Notes on a designed minibinder for the DhaM phosphoryl donor subunit

The surface covered by this binder is a patch of helices on dihydroxyacetone kinase phosphoryl donor subunit DhaM from Enterococcus. The patch is mixed in character: phenylalanine, valine and methionine side chains offer greasy ground, while glutamate, aspartate and lysine sit among them, and two tyrosines mark the chain's C-terminal end. DhaM passes phosphate along the relay that feeds dihydroxyacetone phosphorylation. The binder is a 76-residue minibinder that meets the patch mainly with two helices. The structures and the effects described below are all computed; nothing here has been measured at the bench.

Target sequence, DhaM: MNGILLVSHSKKITDGLKEMIEEMIGTDSKASIYSLGGMEDGRLGTSATKILDGIQECKDFRNIFIFCDIGSAVLSAEVAIEMASEELLKKIMLIDAPLVEGAFTVSVQASVMNSKEDILKDILSYY

Binder sequence, starting design: RRRRFFDFDEEDDALLIRGLARAALNPAASPELKARVLDFQFETFRHFRRRKAENGEDDDEEDEELLRLILRVAAN

Computed backbone of the complex, before any changes:
């Protein structure tokens, strides 16, 4: 059970990416995909509160992987991580990889693997 | 890191083919996941080859390695 948190200042980008990933990994996946782009009301922007809510939904998961498209999304994700409980911090990884390629690859690997080292092996060696 | 935003190239195609192969060859992968990965890998490999042709590049060891990896997924 792994959480994949998608962050962009566009909700449409993260919604589309979530759809594409779920088409690949199906409904019996050990990876849960969260579209966290945009503001709470769907406007363009990023919300640390929205991201933190997504982190909290994954509180019982083994790993939480966060992917961002650009710098302002990274900053919002970093704020959300700072707001998370110390217990959750050990599960959270903000991944320094491109949003589309990184989240897609990691989600497929997380659908069949449990250890963060196995899941991240390819993505970290390329980026 | 190599890029900071969306910019698909030959290296991205290779990453996707290799990264998805590890998942598809995992014993926990369902036949359905393997089939979807395989379809995606062939499509990605065609894109990889097209990009190389557009750049004036010839086939090389990486082309053979990626194809061999895809065929390994297909055989399992």
């Amino acid at each position: 059970m792994n959480g994949i948190l998608l962050v962009s200042h566009s909700k449409k980008i993260t919604d589309g990416l979530k759809e594409m990933i779920e088409e690949m990994i199906g409904t019996d996946s050990k990876a849960s995909i969260y579209s966290l782009g945009g503001m709470e009301d769907g406007r363009l922007g990023t919300s640390a509160t929205k991201i933190l809510d997504g982190i909290q939904e994954c509180k019982d998961f083994r790993n939480i992987f966060i992917f961002c498209d650009i710098g302002s999304a990274v900053l919002s994700a970093e704020v959300a991580i700072e707001m998370a409980s110390e217990e959750l911090l050990k599960k959270i990884m903000l991944i320094d990889a491109p949003l589309v390629e990184g989240a897609f690859t990691v989600s497929v690997q997380a659908s069949v693997m449990n250890s963060k080292e196995d899941i991240l092996k390819d993505i970290l060696s390329y980026y | 890191r190599r890029r900071r935003f969306f910019d698909f190239d030959e290296e991205d195609d290779a990453l996707l083919i290799r990264g998805l192969a590890r998942a598809a060859l995992n014993p926990a992968a369902s036949p359905e996941l393997k089939a979807r990965v395989l379809d995606f890998q062939f499509e990605t490999f065609r894109h990889f080859r097209r990009r190389k042709a557009e750049n004036g590049e010839d086939d090389d060891e990486e082309d053979e390695e990626l194809l061999r990896l895809i065929l390994r997924v297909a055989a399992n």

In the starting model, the binder's first helix does most of the work. Its Leu15 lies against the target's Asp122, Tyr126 and Tyr127, its Leu20 against target Phe104 and Val108, and its Arg22 forms a salt bridge with target Asp122. The second helix adds binder Leu33 on target Met24 and Ile25, and binder Phe40 on target Met24 and Phe104. Each step below changes the template, meaning the best design so far, and is compared with it.

Step 1. The mutation is valine in place of Asp12, on the binder's first helix, and it is predicted to leave binding about the same, so the template stays as it is. Asp12 touches the target's Glu101, an uncomfortable neighbor of like charge, but it also hydrogen-bonds to target Tyr127. Valine keeps the contact with Glu101 and adds one with target Tyr126, while giving up the hydrogen bond. Losing a repulsion and a polar bond together may roughly cancel out.

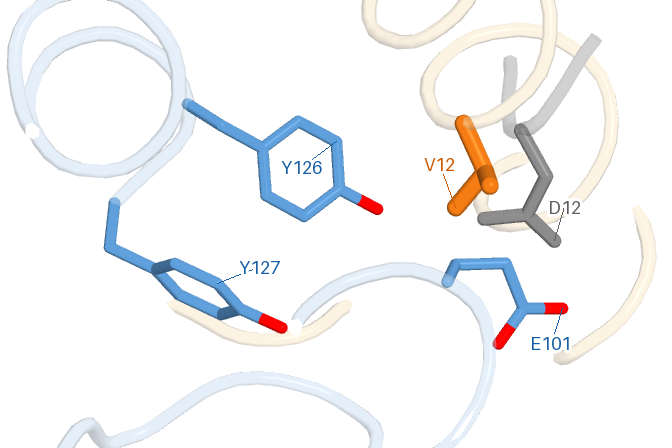
Close-up of valine in place of Asp12, with the old side chain in gray, the new one in orange and target residues Glu101, Tyr126 and Tyr127 in blue. In every panel, a dashed line is a polar contact in that particular model; the text goes by what most predictions agree on, which may be fewer bonds.

Step 2. Methionine in place of Leu16, also on the first helix, is predicted to bind better than the template, and this version is carried forward. Leu16 makes only glancing contact with target Glu101, Phe104 and Thr105. Methionine settles firmly against Glu101, and two neighbors gain contacts as well: binder Ala14 now rests on target Tyr126, and binder Leu20 reaches target Thr105. A longer, unbranched side chain probably suits this shallow spot better than leucine does.

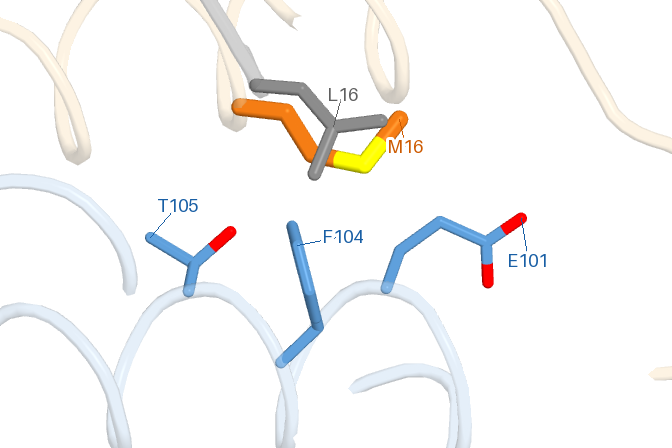
Close-up of methionine in place of Leu16, with target residues Glu101, Phe104 and Thr105.

Step 3. Next comes threonine in place of Arg2, in the loop that leads into the first helix. Its effect on affinity is expected to be negligible, and the template is kept. Arg2 has no more than a passing brush with target Pro98, and threonine has no lasting contact at all. With so little at stake in this contact, a flat result is unsurprising.

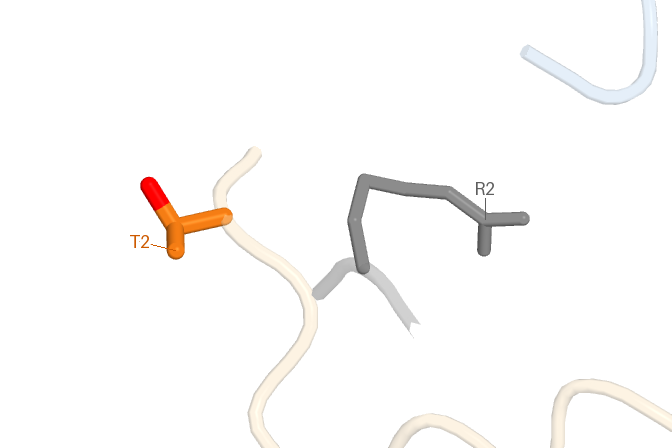
Close-up of threonine in place of Arg2, with the old binder laid onto the new pose and no target residue close enough to be drawn.

Step 4. Two mutations arrive together: alanine in place of Gly19 on the first helix, and tyrosine in place of Phe40 on the second. The pair is predicted to bind about as well as the template, which therefore remains in use. Residue 19 keeps its backbone hydrogen bond to target Gln109, and the new alanine also touches target Asp122. Tyr40 holds the same two target residues as Phe40 did, Met24 and Phe104. Around them, binder Met16 moves from target Glu101 to Phe104, while binder Ala14 loses Tyr126 and binder Leu15 loses Ile123. Gains and losses are mixed, and the pair cannot show what either change does alone.

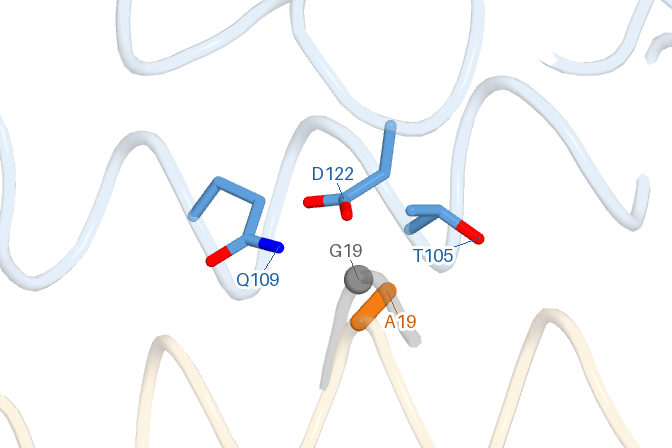
Close-up of alanine in place of Gly19, with target residues Thr105, Gln109 and Asp122.

Step 5. Phenylalanine in place of Leu15, in the middle of the first helix's contact face, is predicted to boost binding by a large margin, and it becomes part of the template. Leucine already touches target Thr105, Asp122, Ile123, Tyr126 and Tyr127, and phenylalanine touches exactly the same five. The contact list alone therefore does not account for the gain. A plausible reason is that a larger, aromatic side chain fills the space between these residues more fully, two of them being aromatic themselves. Nearby, binder Glu11 gains a backbone hydrogen bond to target Tyr126, while binder Ala14 and Arg18 each lose a contact with that tyrosine.

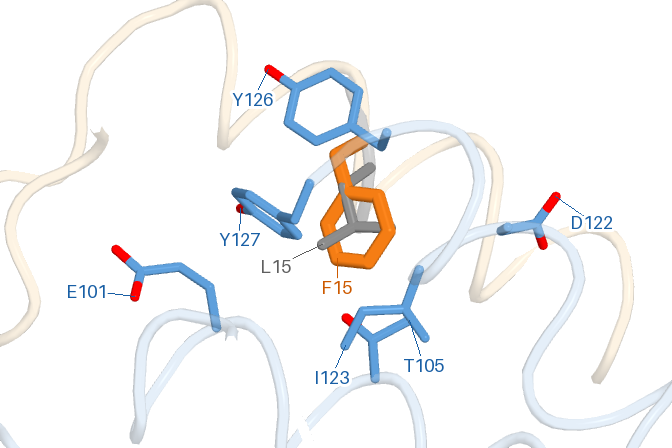
Close-up of phenylalanine in place of Leu15, with target residues Glu101, Thr105, Asp122, Ile123, Tyr126 and Tyr127.

Step 6. With arginine in place of Phe5, in the N-terminal loop, predicted binding does not move noticeably, and the mutation is not carried forward. Phe5 has no lasting contact with the target, and arginine manages only a light touch on target Pro98. Even a swap from greasy to positively charged seems to matter little where the side chain has no real partner.

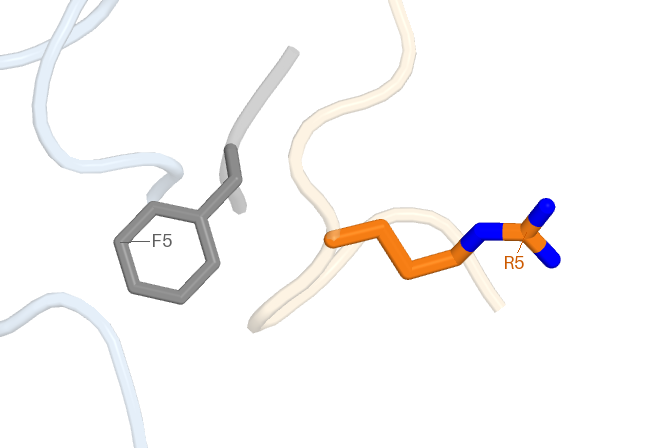
Close-up of arginine in place of Phe5, with the old binder laid onto the new pose and no target residue close enough to be drawn.

Step 7. Here aspartate in place of Arg4, in the N-terminal loop, is combined with valine in place of Ala28, in the loop between the two helices. Affinity is expected to stay about level, and the template is unchanged. Arg4 rests on target Pro98, a contact that aspartate abandons. At the other site, Ala28 only grazes target Val112, whereas valine, being larger and greasy, sits properly against it. One small contact is lost and another gained, though the pair leaves their separate effects unknown.

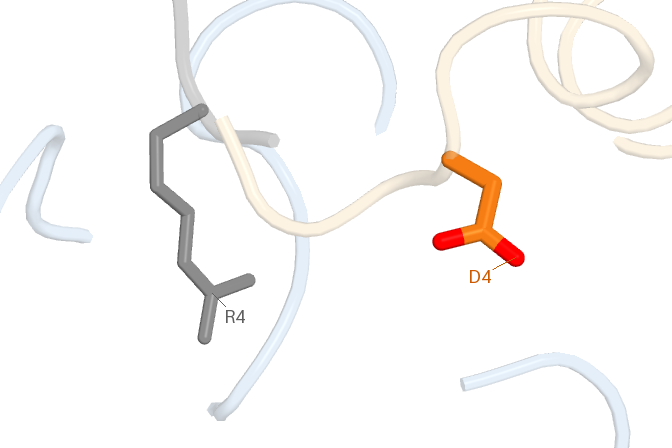
Close-up of aspartate in place of Arg4, with the old binder laid onto the new pose and no target residue close enough to be drawn.

Step 8. Phenylalanine in place of Leu33, on the second helix, is predicted to diminish binding severely, so Leu33 stays. Leucine sits on target Met24 and Ile25. Phenylalanine leaves both and turns up against target Val108 and Val112 instead. Both sets of partners are greasy, so polarity is not the issue; the bulkier ring may simply not fit where leucine does.

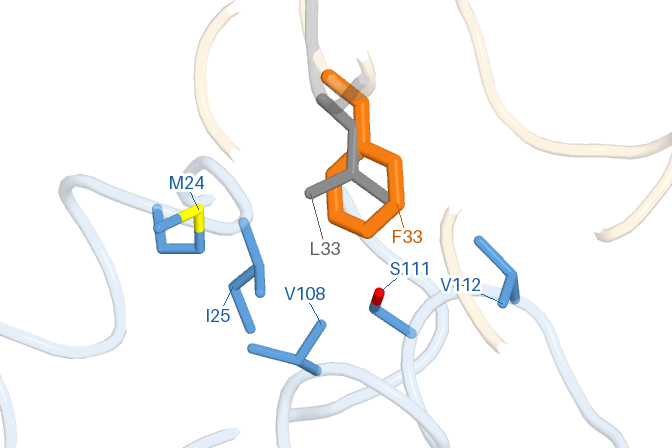
Close-up of phenylalanine in place of Leu33, with target residues Met24, Ile25, Val108, Ser111 and Val112.

Step 9. Alanine in place of Phe15 returns to the position changed in step 5, and it is expected to reduce affinity drastically. The template keeps its phenylalanine. Phe15 spans target Thr105, Asp122, Ile123, Tyr126 and Tyr127; with alanine there, the model no longer settles on a placement of the binder that can be trusted, so no contacts can be read from it. Removing nearly all of the side chain probably takes away an anchor that the rest of the interface relies on.

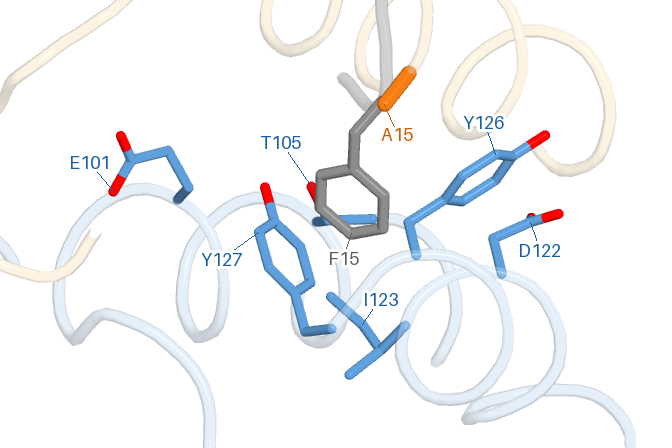
Close-up of alanine in place of Phe15, with target residues Glu101, Thr105, Asp122, Ile123, Tyr126 and Tyr127.

Step 10. Glycine in place of Ala29, in the loop between the helices, is predicted to bind far worse, and it is dropped. The contacts offer no explanation: alanine and glycine alike make only slight contact with target Val112. Glycine is the more flexible residue, so a loosened loop is one possibility, but nothing in the model confirms it.

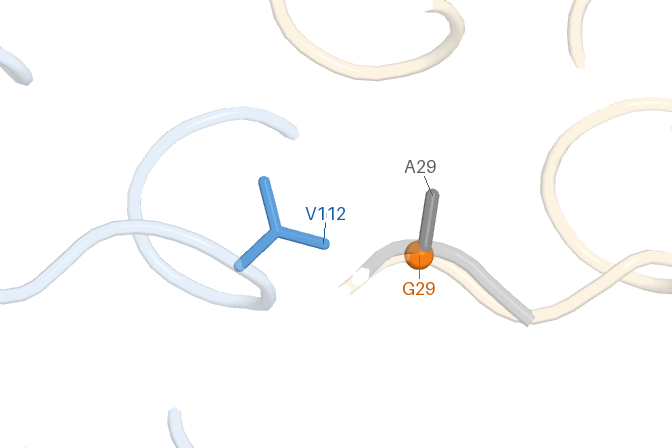
Close-up of glycine in place of Ala29, with target residue Val112.

Step 11. Glutamate in place of Asp7, just ahead of the first helix, is predicted to make no real difference, and the template stands. Neither side chain has a lasting contact with the target, and the negative charge is the same in both. The mutation only lengthens a side chain that has no partner.

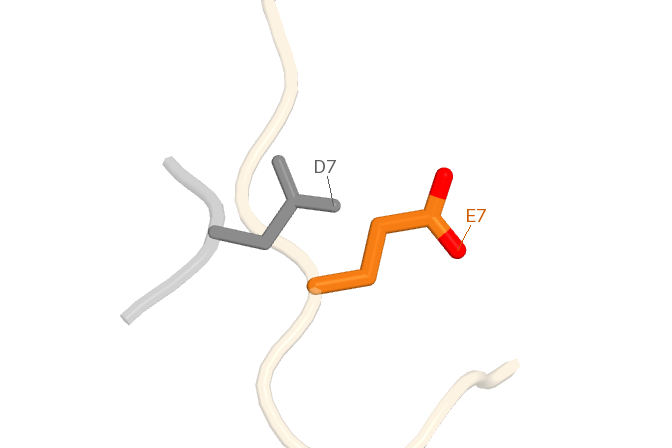
Close-up of glutamate in place of Asp7, with no target residue close enough to be drawn.

Step 12. Tyrosine in place of Arg4 is paired with phenylalanine in place of Glu11, at the start of the first helix. Together they are predicted to weaken binding greatly, and neither is kept. The whole binder shifts on the target. Tyr4 gains a new set of partners, touching target Glu78, Ile81, Ile92 and Leu94 and hydrogen-bonding to Glu82, with a backbone-to-backbone bond to Leu94 as well. Meanwhile Phe11 leaves target Tyr126 for Pro98, Glu101 and Gly102, and binder Asp12 loses its hydrogen bond to target Tyr127. The new contacts evidently do not make up for the displaced ones, and the pairing hides which mutation is responsible.

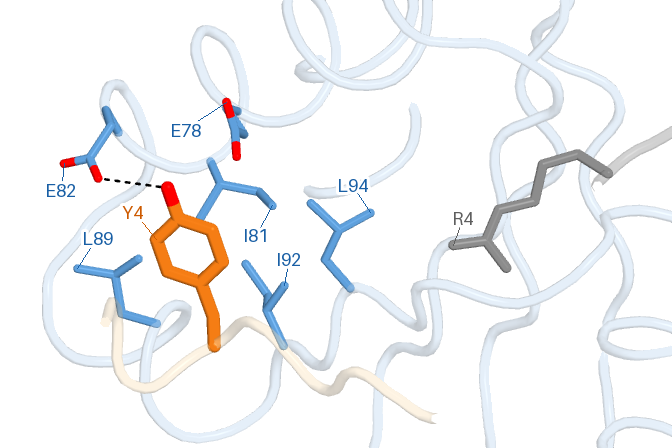
Close-up of tyrosine in place of Arg4, with the old binder laid onto the new pose and target residues Glu78, Ile81, Glu82, Leu89, Ile92 and Leu94.

Step 13. Glutamine in place of Glu11 and methionine in place of Leu20, both on the first helix, are predicted as a pair to bind better, and both enter the template. Glu11 touches target Tyr126 and bonds to it through the binder's backbone; Gln11 keeps the touch, but now its side chain bonds to the backbone of Tyr126. Met20 retains Leu20's contacts with target Phe104 and Val108 and adds Thr105. Elsewhere, binder Phe15 reaches target Gly102, and binder Arg18 both touches and hydrogen-bonds to Tyr126. The improvement belongs to the pair, since neither mutation is tested alone.

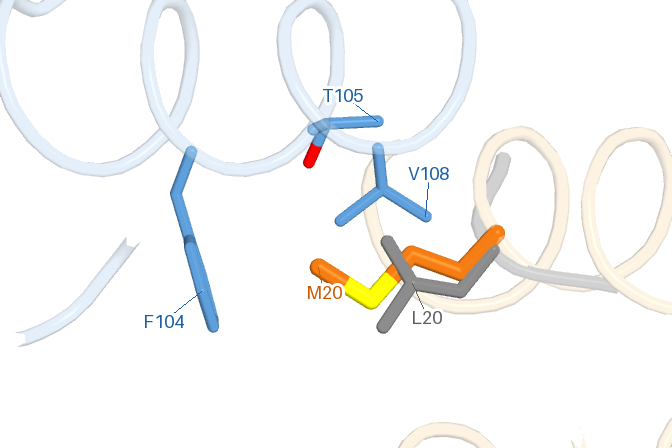
Close-up of methionine in place of Leu20, with target residues Phe104, Thr105 and Val108.

Step 14. Phenylalanine in place of Met16 is expected to cut affinity heavily, and methionine is retained. The new ring still touches target Glu101 and adds Phe104, so its own contacts look no poorer. The damage shows next door: binder Asp12 gives up its contact with Glu101 and its hydrogen bond to target Tyr127, bonding to Tyr126 instead. The rigid bulk of phenylalanine probably disturbs the way this end of the helix sits.

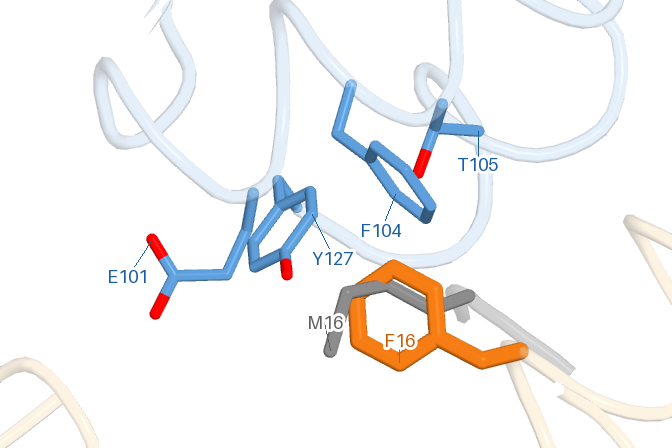
Close-up of phenylalanine in place of Met16, with target residues Glu101, Phe104, Thr105 and Tyr127.

Step 15. Tyrosine in place of Phe40, now on its own, is predicted to bind worse, and the template keeps phenylalanine. Both side chains lie on target Met24 and Phe104, but the extra hydroxyl of tyrosine finds no hydrogen bond there, which may carry a cost in greasy surroundings. Some contacts across the first helix also slip: binder Phe15 loses target Gly102, Arg18 no longer rests on Tyr126, and Met20 loses Thr105. In step 4 the same mutation, alongside alanine at position 19 and on an earlier template, came out neutral.

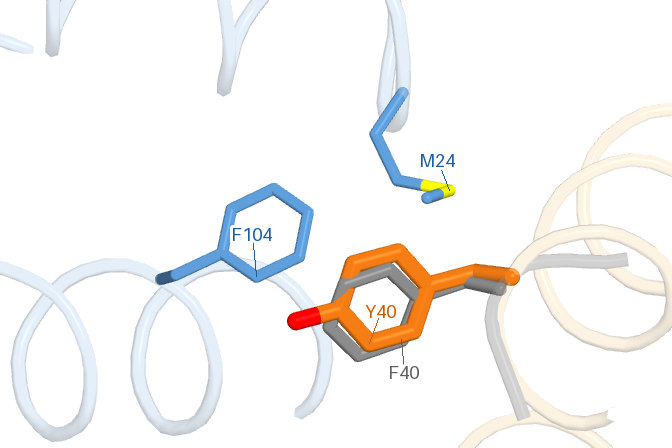
Close-up of tyrosine in place of Phe40, with target residues Met24 and Phe104.

Step 16. Phenylalanine in place of Arg4 is combined with phenylalanine in place of Met16, and the pair is predicted to impair binding badly, so the template is unaltered. Arg4 has no lasting contact in this template, and Phe4 only skims target Lys12 and Ile13. Phe16 again touches target Glu101 and Phe104. The binder shifts, and the hydrogen bonds from binder Asp12 to Tyr127 and from binder Arg18 to Tyr126 disappear, though Asp12 finds a new one to Tyr126. Since phenylalanine at position 16 did comparable harm alone in step 14, it may be enough to explain this result; the part played by Phe4 stays open.

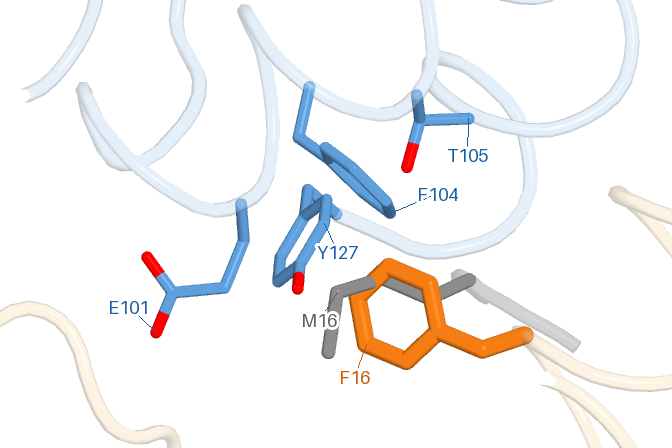
Close-up of phenylalanine in place of Met16, with target residues Glu101, Phe104, Thr105 and Tyr127.

Step 17. Proline in place of Gln11 is predicted to diminish binding strongly, and glutamine remains. Gln11 touches target Tyr126 and hydrogen-bonds to its backbone through the side chain. Proline has no side-chain group that can make such a bond, and it keeps no lasting contact. The binder shifts, and binder Asp12 loses its bond to target Tyr127 while Phe15 lets go of Gly102 and Tyr127. Loss of the polar link to Tyr126 is a likely part of the cause.

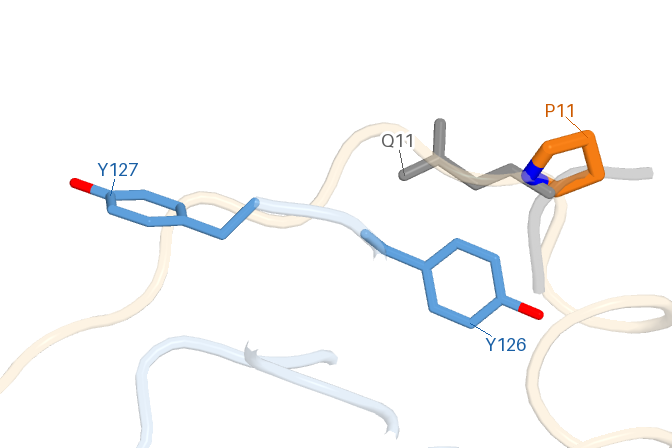
Close-up of proline in place of Gln11, with target residues Tyr126 and Tyr127.

The best design of the run is therefore the template from step 13, which carries Gln11, Phe15, Met16 and Met20. It is predicted to bind far better than the starting design.

Final binder sequence: RRRRFFDFDEQDDAFMIRGMARAALNPAASPELKARVLDFQFETFRHFRRRKAENGEDDDEEDEELLRLILRVAAN

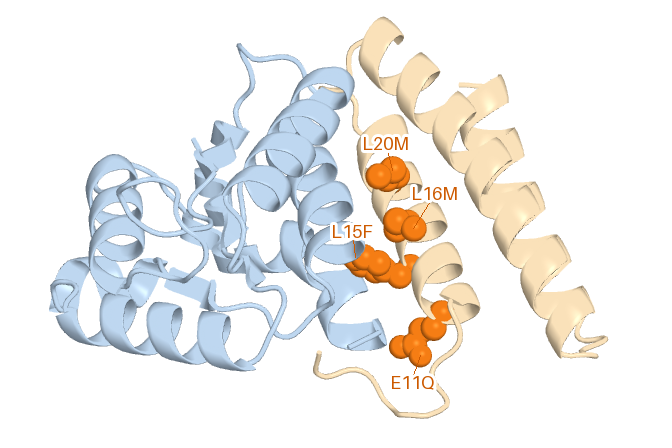
The whole final complex, with the target in pale blue, the binder in pale orange and the side chains that differ from the start shown as orange spheres.

What this target wants from a binder, as far as the predictions go, is a first helix that fits closely against target residues Glu101 to Val108 and Asp122 to Tyr127. Position 15 matters most clearly: a large aromatic side chain is favored there, leucine is weaker, and alanine is very poor. Position 16 favors methionine, long and flexible, over leucine, and phenylalanine is strongly disfavored. Glutamine at 11 and methionine at 20 are favored as a pair, with their shares unresolved; proline at 11 is to be avoided. Position 12 appears to tolerate either aspartate or valine.

On the second helix, the predictions favor leucine at 33 for target Met24 and Ile25, with phenylalanine a poor substitute. Phenylalanine at 40 looks preferable to tyrosine, although that preference vanished when the change came with alanine at 19. In the connecting loop, alanine at 29 is worth keeping, even without a clear reason. Binder Arg22, with its salt bridge to target Asp122, and Arg36, which bonds to the backbone of Glu23 and Met24, persist in the final model but were never varied, so their importance is only suggested.

The N-terminal loop is more forgiving. Changes at positions 2, 5 and 7 made little predicted difference, and so did aspartate at 4 alongside valine at 28. Aromatic residues at 4 appeared only in pairs that fared badly and shifted the binder, which is reason for caution rather than proof of harm. Overall, the predictions favor filling the groove near Tyr126 and Tyr127 with a well-fitted aromatic, keeping polar links to Tyr126, and avoiding added bulk at positions 16 and 33.